# Antibody variants against a histone family DNA-binding protein

The target is a histone family DNA-binding protein from the Bacteroidota/Chlorobiota group.

Target sequence: METPTPEQVAQALAELVQEALMRGESVHVPGLGTFYVDHRGSTTERLPDGRVVLHPPRDLPAFTPEAS

Starting antibody Fv, with each chain numbered sequentially: VH: EVQLVESGGGLVQPGGSLRLSCAASGFTSSNYGMNWVRQAPGKGLEWVGEIQKEDDGDTTHYAESVKGRFTISRDDSKNSLYLQMNSLKTEDTAVYYCARLVFFLWRPGKFTRFLDPWGQGTTVTVSS VL: DIVMTQTPLSLSVTPGQPASISCKSSQSLVDSNGVTALNWVLQKPGQSPQRLIYEASKRFSGVPDRFSGSGSGTDFTLKISRVEAEDVGVYYCMQLLTLPTFGQGTKLEIK

Here is the predicted structure of the unmutated complex.
């Protein structure tokens, strides 16, 4: 088994974090901080032709550094 | 782990009423659009309705086949949503599933959409 | 509403052979940002639906790589490169561009 490259390690971490966040779960990385989901509510948009579009609630990735 | 568990199904006469419950665990359901989907015996899946995140008020939408008869609500203290079914008809006979809508924005213009998890379903039979 | 049409509605496959399921939508499922709002779900016998594919071609974690999705616009295909006994069930395409709608389902059986 070959030693993984930094790029391979980073990709694996990104996939793990993405999967967890898509489930609505946080990922704590010891020594670094916590990846979590920032939940945004629905919004409405009025188009120039007068139509109103409802945008469903959306999630965004977020990060908070380790407190100490 | 995230889970949804439906309950409250049973046998009811045409014209009757029934309230289904969907209990969420492992996530805060009021942060998500939540959906009801049903499946009549031997038939495919049919979307019933949705309730959207609380921040802009709980907005609901319904399939035409149930509009005016069904009402979706939520109780945040129990992390649950409900489907109130009134004026039931035989064609409402189905297994009823709840499902969570994930709408993830990874960057401007990059949206990921899917339903996950799905509950195990609860059976409603409308029969004389 | 966007109508989703699946073909075939039933498919019987010898184990180890490929399978292909078509899904057509009445309107493009590509949003204004170029993202395709097409999902595939699998309902195994006696079970609730489970996630399989999102954005037409992306597998959820835990889905075997013998499953592949393709297509854009209005024409979509789910392929299974080598069907296994555990793959039996009903496959649904589902659009999430507007209020959700499903195809009629394709029942996959082993012969």
């Amino acid at each position: 088994m070959e030693t993984p490259t930094p790029e391979q390690v980073a990709q694996a971490l990104a996939e793990l974090v993405q999967e967890a966040l898509m489930r609505g779960e946080s990922v704590h990385v010891p020594g670094l901080g916590t990846f979590y989901v920032d939940h945004r509510g629905s919004t409405t948009e009025r188009l120039p032709d007068g139509r109103v579009v409802l945008h469903p609630p959306r999630d965004l990735p977020a990060f908070t550094p380790e407190a100490s | 782990e995230v889970q949804l568990v439906e309950s409250g199904g049973g046998l009811v006469q045409p014209g009757g009423s029934l309230r289904l419950s969907c209990a969420a665990s492992g996530f805060t359901s009021s942060n998500y659009g939540m959906n009801w989907v049903r499946q009549a015996p031997g038939k495919g899946l049919e979307w019933v309705g949705e309730i959207q995140k609380e921040d802009d008020g709980d907005t609901t939408h319904y399939a035409e086949s149930v509009k005016g008869r069904f009402t979706i609500s939520r109780d945040d203290s129990k992390n649950s949503l409900y489907l109130q079914m009134n004026s039931l008809k035989t064609e409402d006979t189905a297994v009823y599933y709840c499902a969570r809508l994930v709408f993830f924005l990874w960057r401007p213009g990059k949206f990921t959409r899917f339903l996950d998890p799905w509950g195990q379903g609860t059976t409603v039979t409308v029969s004389s | 509403d966007i109508v989703m049409t699946q073909t075939p509605l039933s498919l019987s496959v010898t184990p180890g052979q490929p399978a292909s399921i078509s899904c057509k939508s009445s309107q493009s499922l590509v949003d204004s940002n170029g993202v395709t709002a097409l999902n595939w779900v699998l309902q195994k016998p006696g079970q609730s639906p489970q996630r399989l594919i999102y954005e037409a071609s992306k597998r959820f974690s835990g889905v075997p790589d013998r499953f592949s999705g393709s297509g854009s616009g209005t024409d979509f295909t789910l392929k299974i490169s080598r069907v296994e006994a555990e793959d039996v069930g009903v496959y649904y395409c589902m659009q999430l561009l507007t209020l959700p709608t499903f195809g009629q389902g394709t029942k996959l059986e082993i012969k």

Every structure here, and every verdict on whether binding rises, falls or holds, comes from computation rather than measurement.

## Heavy CDR-H3 beside target R58

What does L to Y at heavy position 105 do?

Predicted affinity is about the same, so the start remains the running best. Like leucine, tyrosine touches target L60 and forms a backbone hydrogen bond with target D59. It also reaches target R58, while heavy F103 loses contact with target P57.

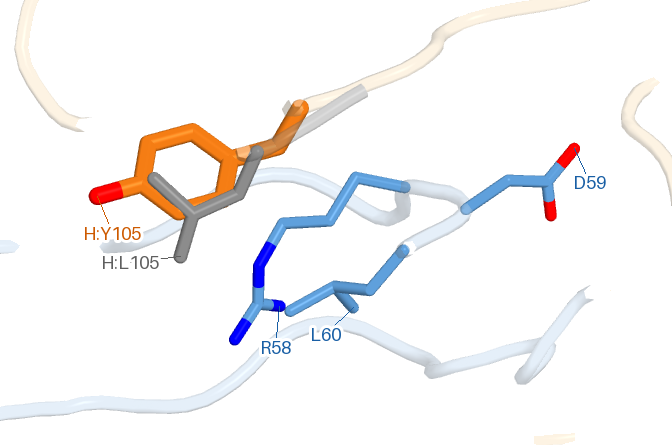
L to Y at heavy position 105, with the old side chain gray, the new one orange, and target R58, D59 and L60 blue. In every panel, a dashed line is a polar contact in that particular model; a bond that most other predictions lack is treated as absent in the text.

And L to E at heavy position 105?

Predicted affinity increases, and this mutant becomes the running best. Glutamate keeps the backbone bond and trades the target L60 contact for a salt bridge with target R58, which heavy F111 now touches too. Since tyrosine reaches that arginine without benefit, charge pairing is the likely reason.

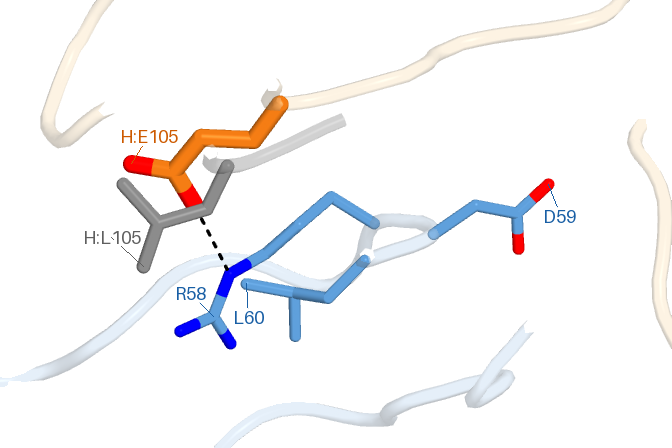
L to E at heavy position 105, beside target R58, D59 and L60.

## The heavy loops and the light framework

What follows from K to H at heavy position 53, F to G at heavy 104 and T to F at heavy 112?

The mutant is less likely to bind, by the model, and is dropped. In the running best, heavy K53 bonds to the backbone of target R40 and R58 and pairs with target D59. Heavy F104 lies against target L21, V37 and D59 through P61, while heavy T112 grazes target M22. Glycine removes a large nonpolar side chain, but the mutant cannot be placed reliably and no single replacement can be blamed.

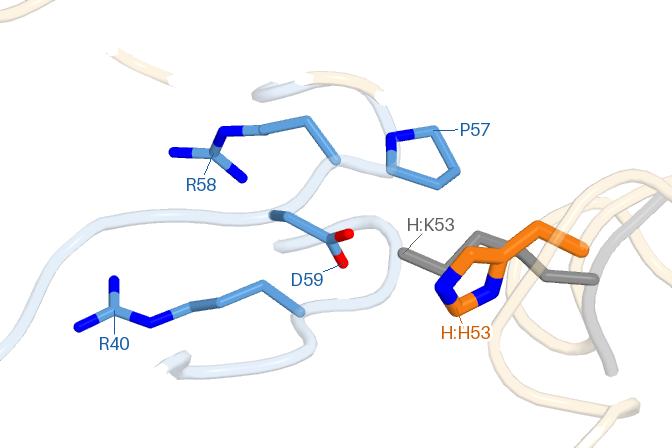
K to H at heavy position 53, overlaid on the earlier pose near target R40, R58 and D59.

How about K to Q at heavy position 53, W to E at heavy 106 and Y to H at light 54?

Predicted affinity is lower, and the running best stands. Heavy W106 had rested on target Q18, L21, M22 and P61, and light Y54 on target M22. Putting a charge on this largely nonpolar patch may be costly, as may losing the heavy K53 salt bridge, though the mutant's pose is uncertain.

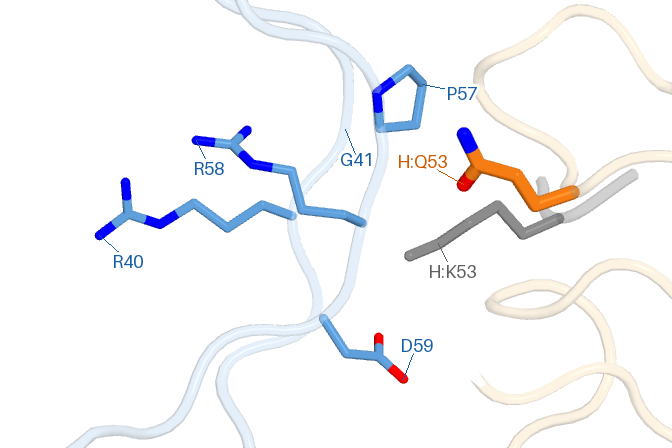
K to Q at heavy position 53, overlaid on the earlier pose near target R40, R58 and D59.

What about Y to F at heavy position 32, D to Y at heavy 56 and F to E at heavy 111?

The predicted loss is large, and none is kept. Beforehand, heavy Y32 touches target H39, heavy D56 meets target P57, and heavy F111 covers target P56 and R58. With no dependable structure for the mutant, the contacts cannot identify the cause.

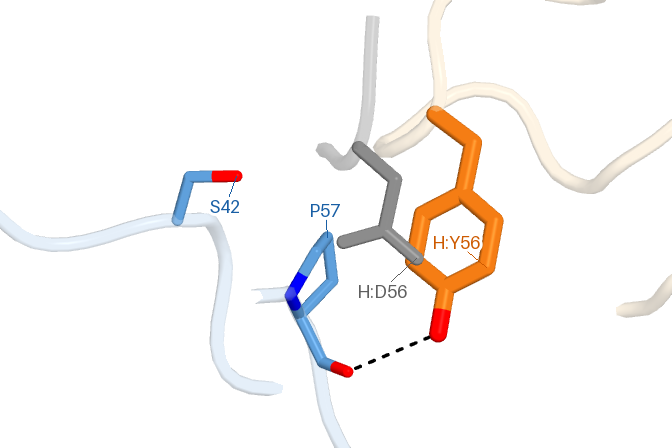
D to Y at heavy position 56, with target S42 and P57.

## Around target M22

Does F to L at heavy position 104 matter?

Predicted affinity holds roughly steady, and phenylalanine stays. Leucine retains target L21, D59 and L60, gives up V37 and P61, and picks up M22. Elsewhere, light F60 gains target M22 and heavy E105 loses some contact with target R58. A smaller hydrophobic side chain apparently suffices.

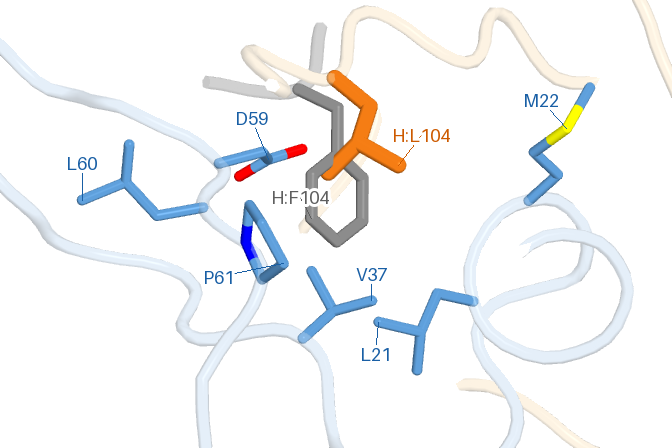
F to L at heavy position 104, among target L21, M22, V37 and D59 through P61.

What comes of V in place of Y, that is, Y to V at light position 54?

By the model, binding is about equally likely, so tyrosine remains. Valine loses the contact with target M22, and the heavy K53 salt bridge also disappears. Heavy F104 now reaches that methionine, which may compensate.

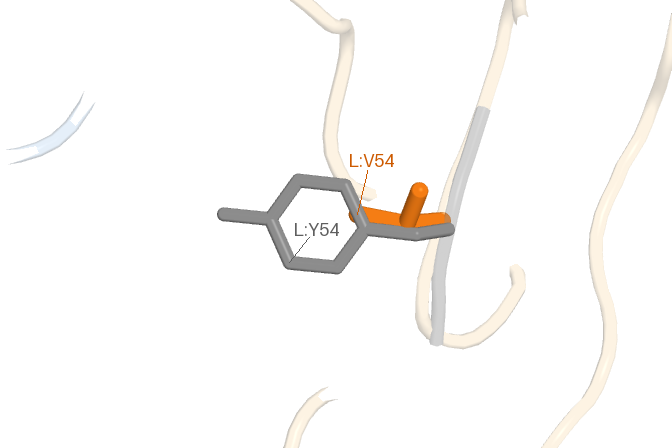
Y to V at light position 54, with the old binder overlaid on the new pose.

And V to I at heavy position 102?

Predicted affinity hardly moves, and valine is retained. Both side chains only brush target M22, so the extra carbon seems to find little to do.

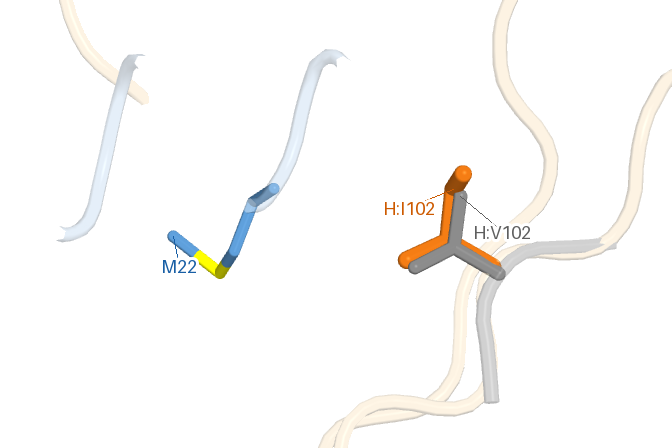
V to I at heavy position 102 near target M22, with the old binder overlaid on the new pose.

## Heavy CDR-H2 and light CDR-L2

How does D to V at heavy position 56 fare?

There is no clear predicted gain or loss, and the running best is unchanged. Valine rests on target P57 as aspartate does, suggesting that this contact needs no charge.

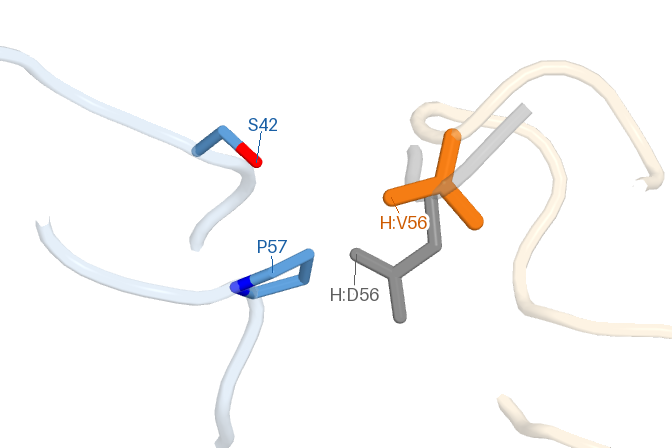
D to V at heavy position 56, with target S42 and P57.

What does S to R at light position 61 bring?

Predicted affinity stays level, so serine stays too. Both residues touch target E19. Arginine could in principle pair with that glutamate, but no salt bridge appears.

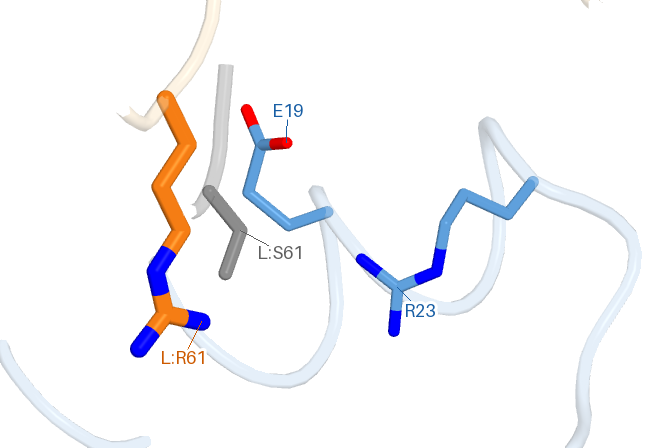
S to R at light position 61, with target E19 and R23.

What happens with D to S at heavy position 55?

The model finds the mutant about as likely to bind, and it is set aside. Aspartate skims target H39 and G41, and serine has similarly faint contact with target R40 and G41.

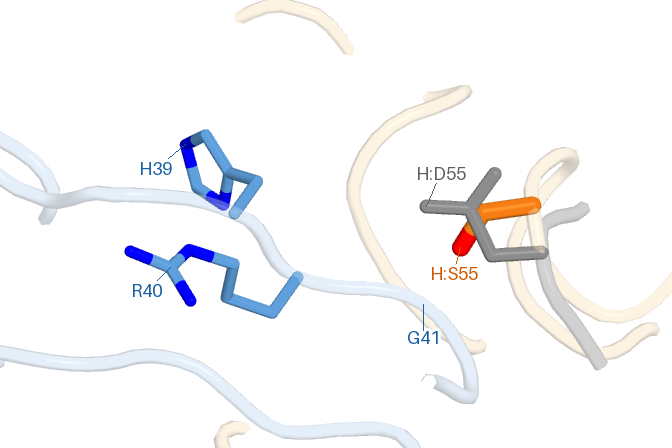
D to S at heavy position 55, near target H39, R40 and G41.

What does D to Y at heavy position 56 do alone?

It leaves predicted affinity much the same and is not adopted. The target P57 contact goes, with nothing lasting in its place. The earlier large predicted loss therefore probably stems from the replacements at heavy 32 or 111, or from the combination.

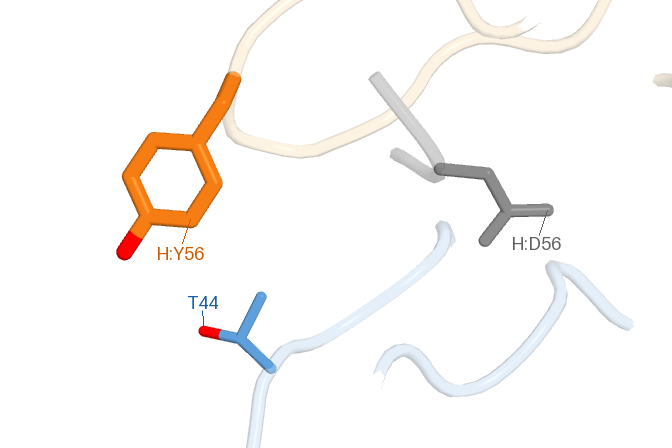
D to Y at heavy position 56 near target T44, with the old binder overlaid on the new pose.

And D to N at heavy position 56?

Predicted affinity is again similar, and aspartate remains. Asparagine preserves the target P57 contact without the charge, another sign of a tolerant position.

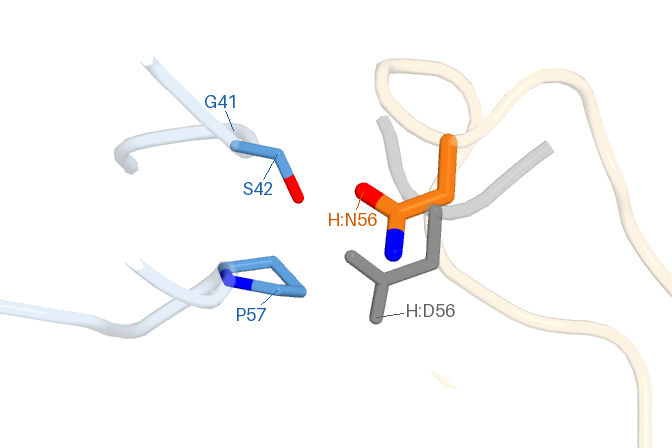
D to N at heavy position 56, with target G41, S42 and P57.

## Target L54 through D59 and the helix at E19

What results from V to Q at heavy position 102, F to H at heavy 103 and E to T at heavy 105?

Predicted affinity decreases, and the mutant is discarded. Heavy V102 had little contact, but heavy F103 and E105 both lay against target R58 and made backbone bonds with target D59. Threonine cannot supply the salt bridge, a plausible cost, although the pose is unresolved and the three effects cannot be separated.

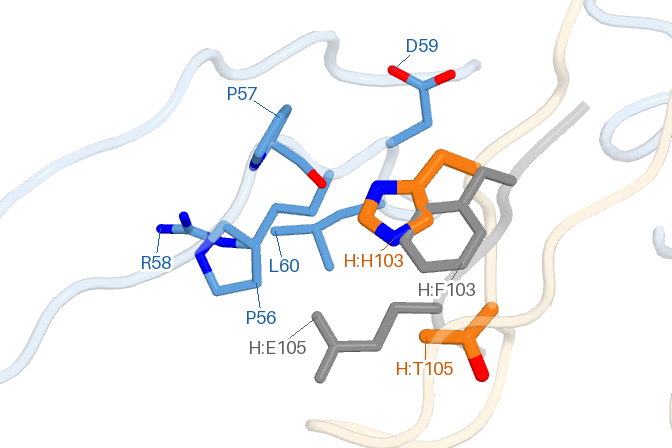
F to H at heavy position 103 and E to T at heavy 105, along target P56 through L60.

How does G to W at heavy position 33 turn out?

It brings a large predicted gain and becomes the running best. Glycine had no stable contact, whereas tryptophan spreads across target L54, P56 and P57, nonpolar residues that probably suit its broad ring. The pose also shifts. Heavy N31 gains a hydrogen bond to target H39, and heavy Y32 one to target D59. Heavy K53 loses its links to target R40 and D59, and heavy D56 leaves target P57.

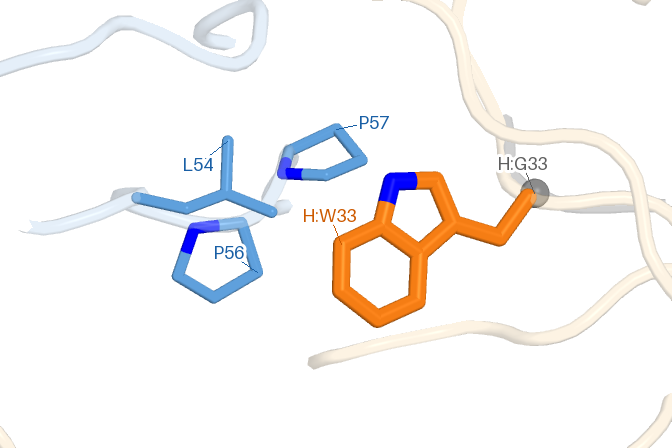
G to W at heavy position 33 by target L54, P56 and P57, with the old binder overlaid on the new pose.

What about E to N at heavy position 54, F to I at heavy 111 and S to G at light 61?

Predicted affinity is higher, and all three enter the running best. Heavy N54 touches target L54, where glutamate had no steady partner, and heavy I111 keeps the contact with target R58. Light G61 exchanges serine's hydrogen bond to target R23 for one from its backbone to target E19. Meanwhile, heavy D55 bonds to target T44, heavy W106 trades target L21 for A14 and V17, and heavy F104 releases target V37 and L60. No replacement can be credited alone.

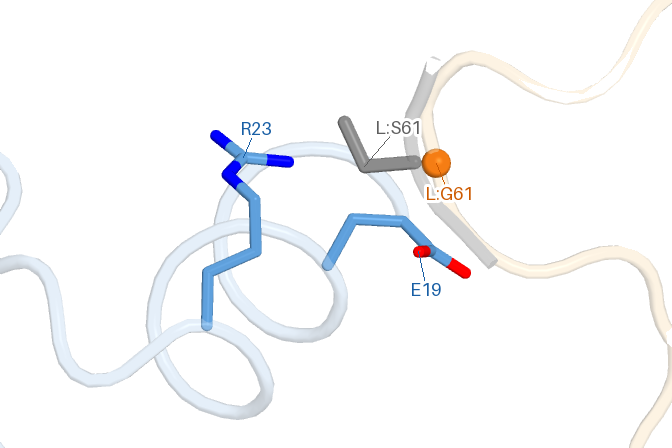
S to G at light position 61, with target E19 and R23.

## The whole interface

Which design is best overall?

That last mutant, carrying heavy W33, N54, E105 and I111 with light G61, is far more likely to bind than the start, by the model. Its interface is predicted with moderate confidence.

Final sequence: VH: EVQLVESGGGLVQPGGSLRLSCAASGFTSSNYWMNWVRQAPGKGLEWVGEIQKNDDGDTTHYAESVKGRFTISRDDSKNSLYLQMNSLKTEDTAVYYCARLVFFEWRPGKITRFLDPWGQGTTVTVSS VL: DIVMTQTPLSLSVTPGQPASISCKSSQSLVDSNGVTALNWVLQKPGQSPQRLIYEASKRFGGVPDRFSGSGSGTDFTLKISRVEAEDVGVYYCMQLLTLPTFGQGTKLEIK

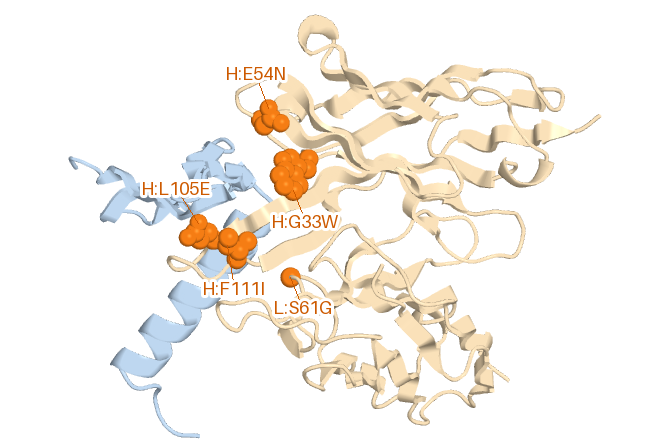
The final complex, with the target pale blue, the binder pale orange, and side chains that differ from the start as orange spheres.

What does this target want from a binder?

The predictions most clearly favor a broad aromatic ring at heavy 33, over target L54, P56 and P57, and an acidic side chain at heavy 105, opposite target R58. The favored design also joins heavy 103 and 105 to target D59 through backbone bonds. It covers the target helix with hydrophobic groups at heavy 104, 106 and 114, with either F or L serving at 104.

Single replacements at heavy 55, 56 and 102 and light 54 and 61 make little predicted difference, though all were tried before the pose shifted. The predictions disfavor the combinations that strip heavy 104 to glycine, put glutamate at heavy 106 or 111, or remove the acid at heavy 105. Each of those warnings rests on a mutant with several replacements.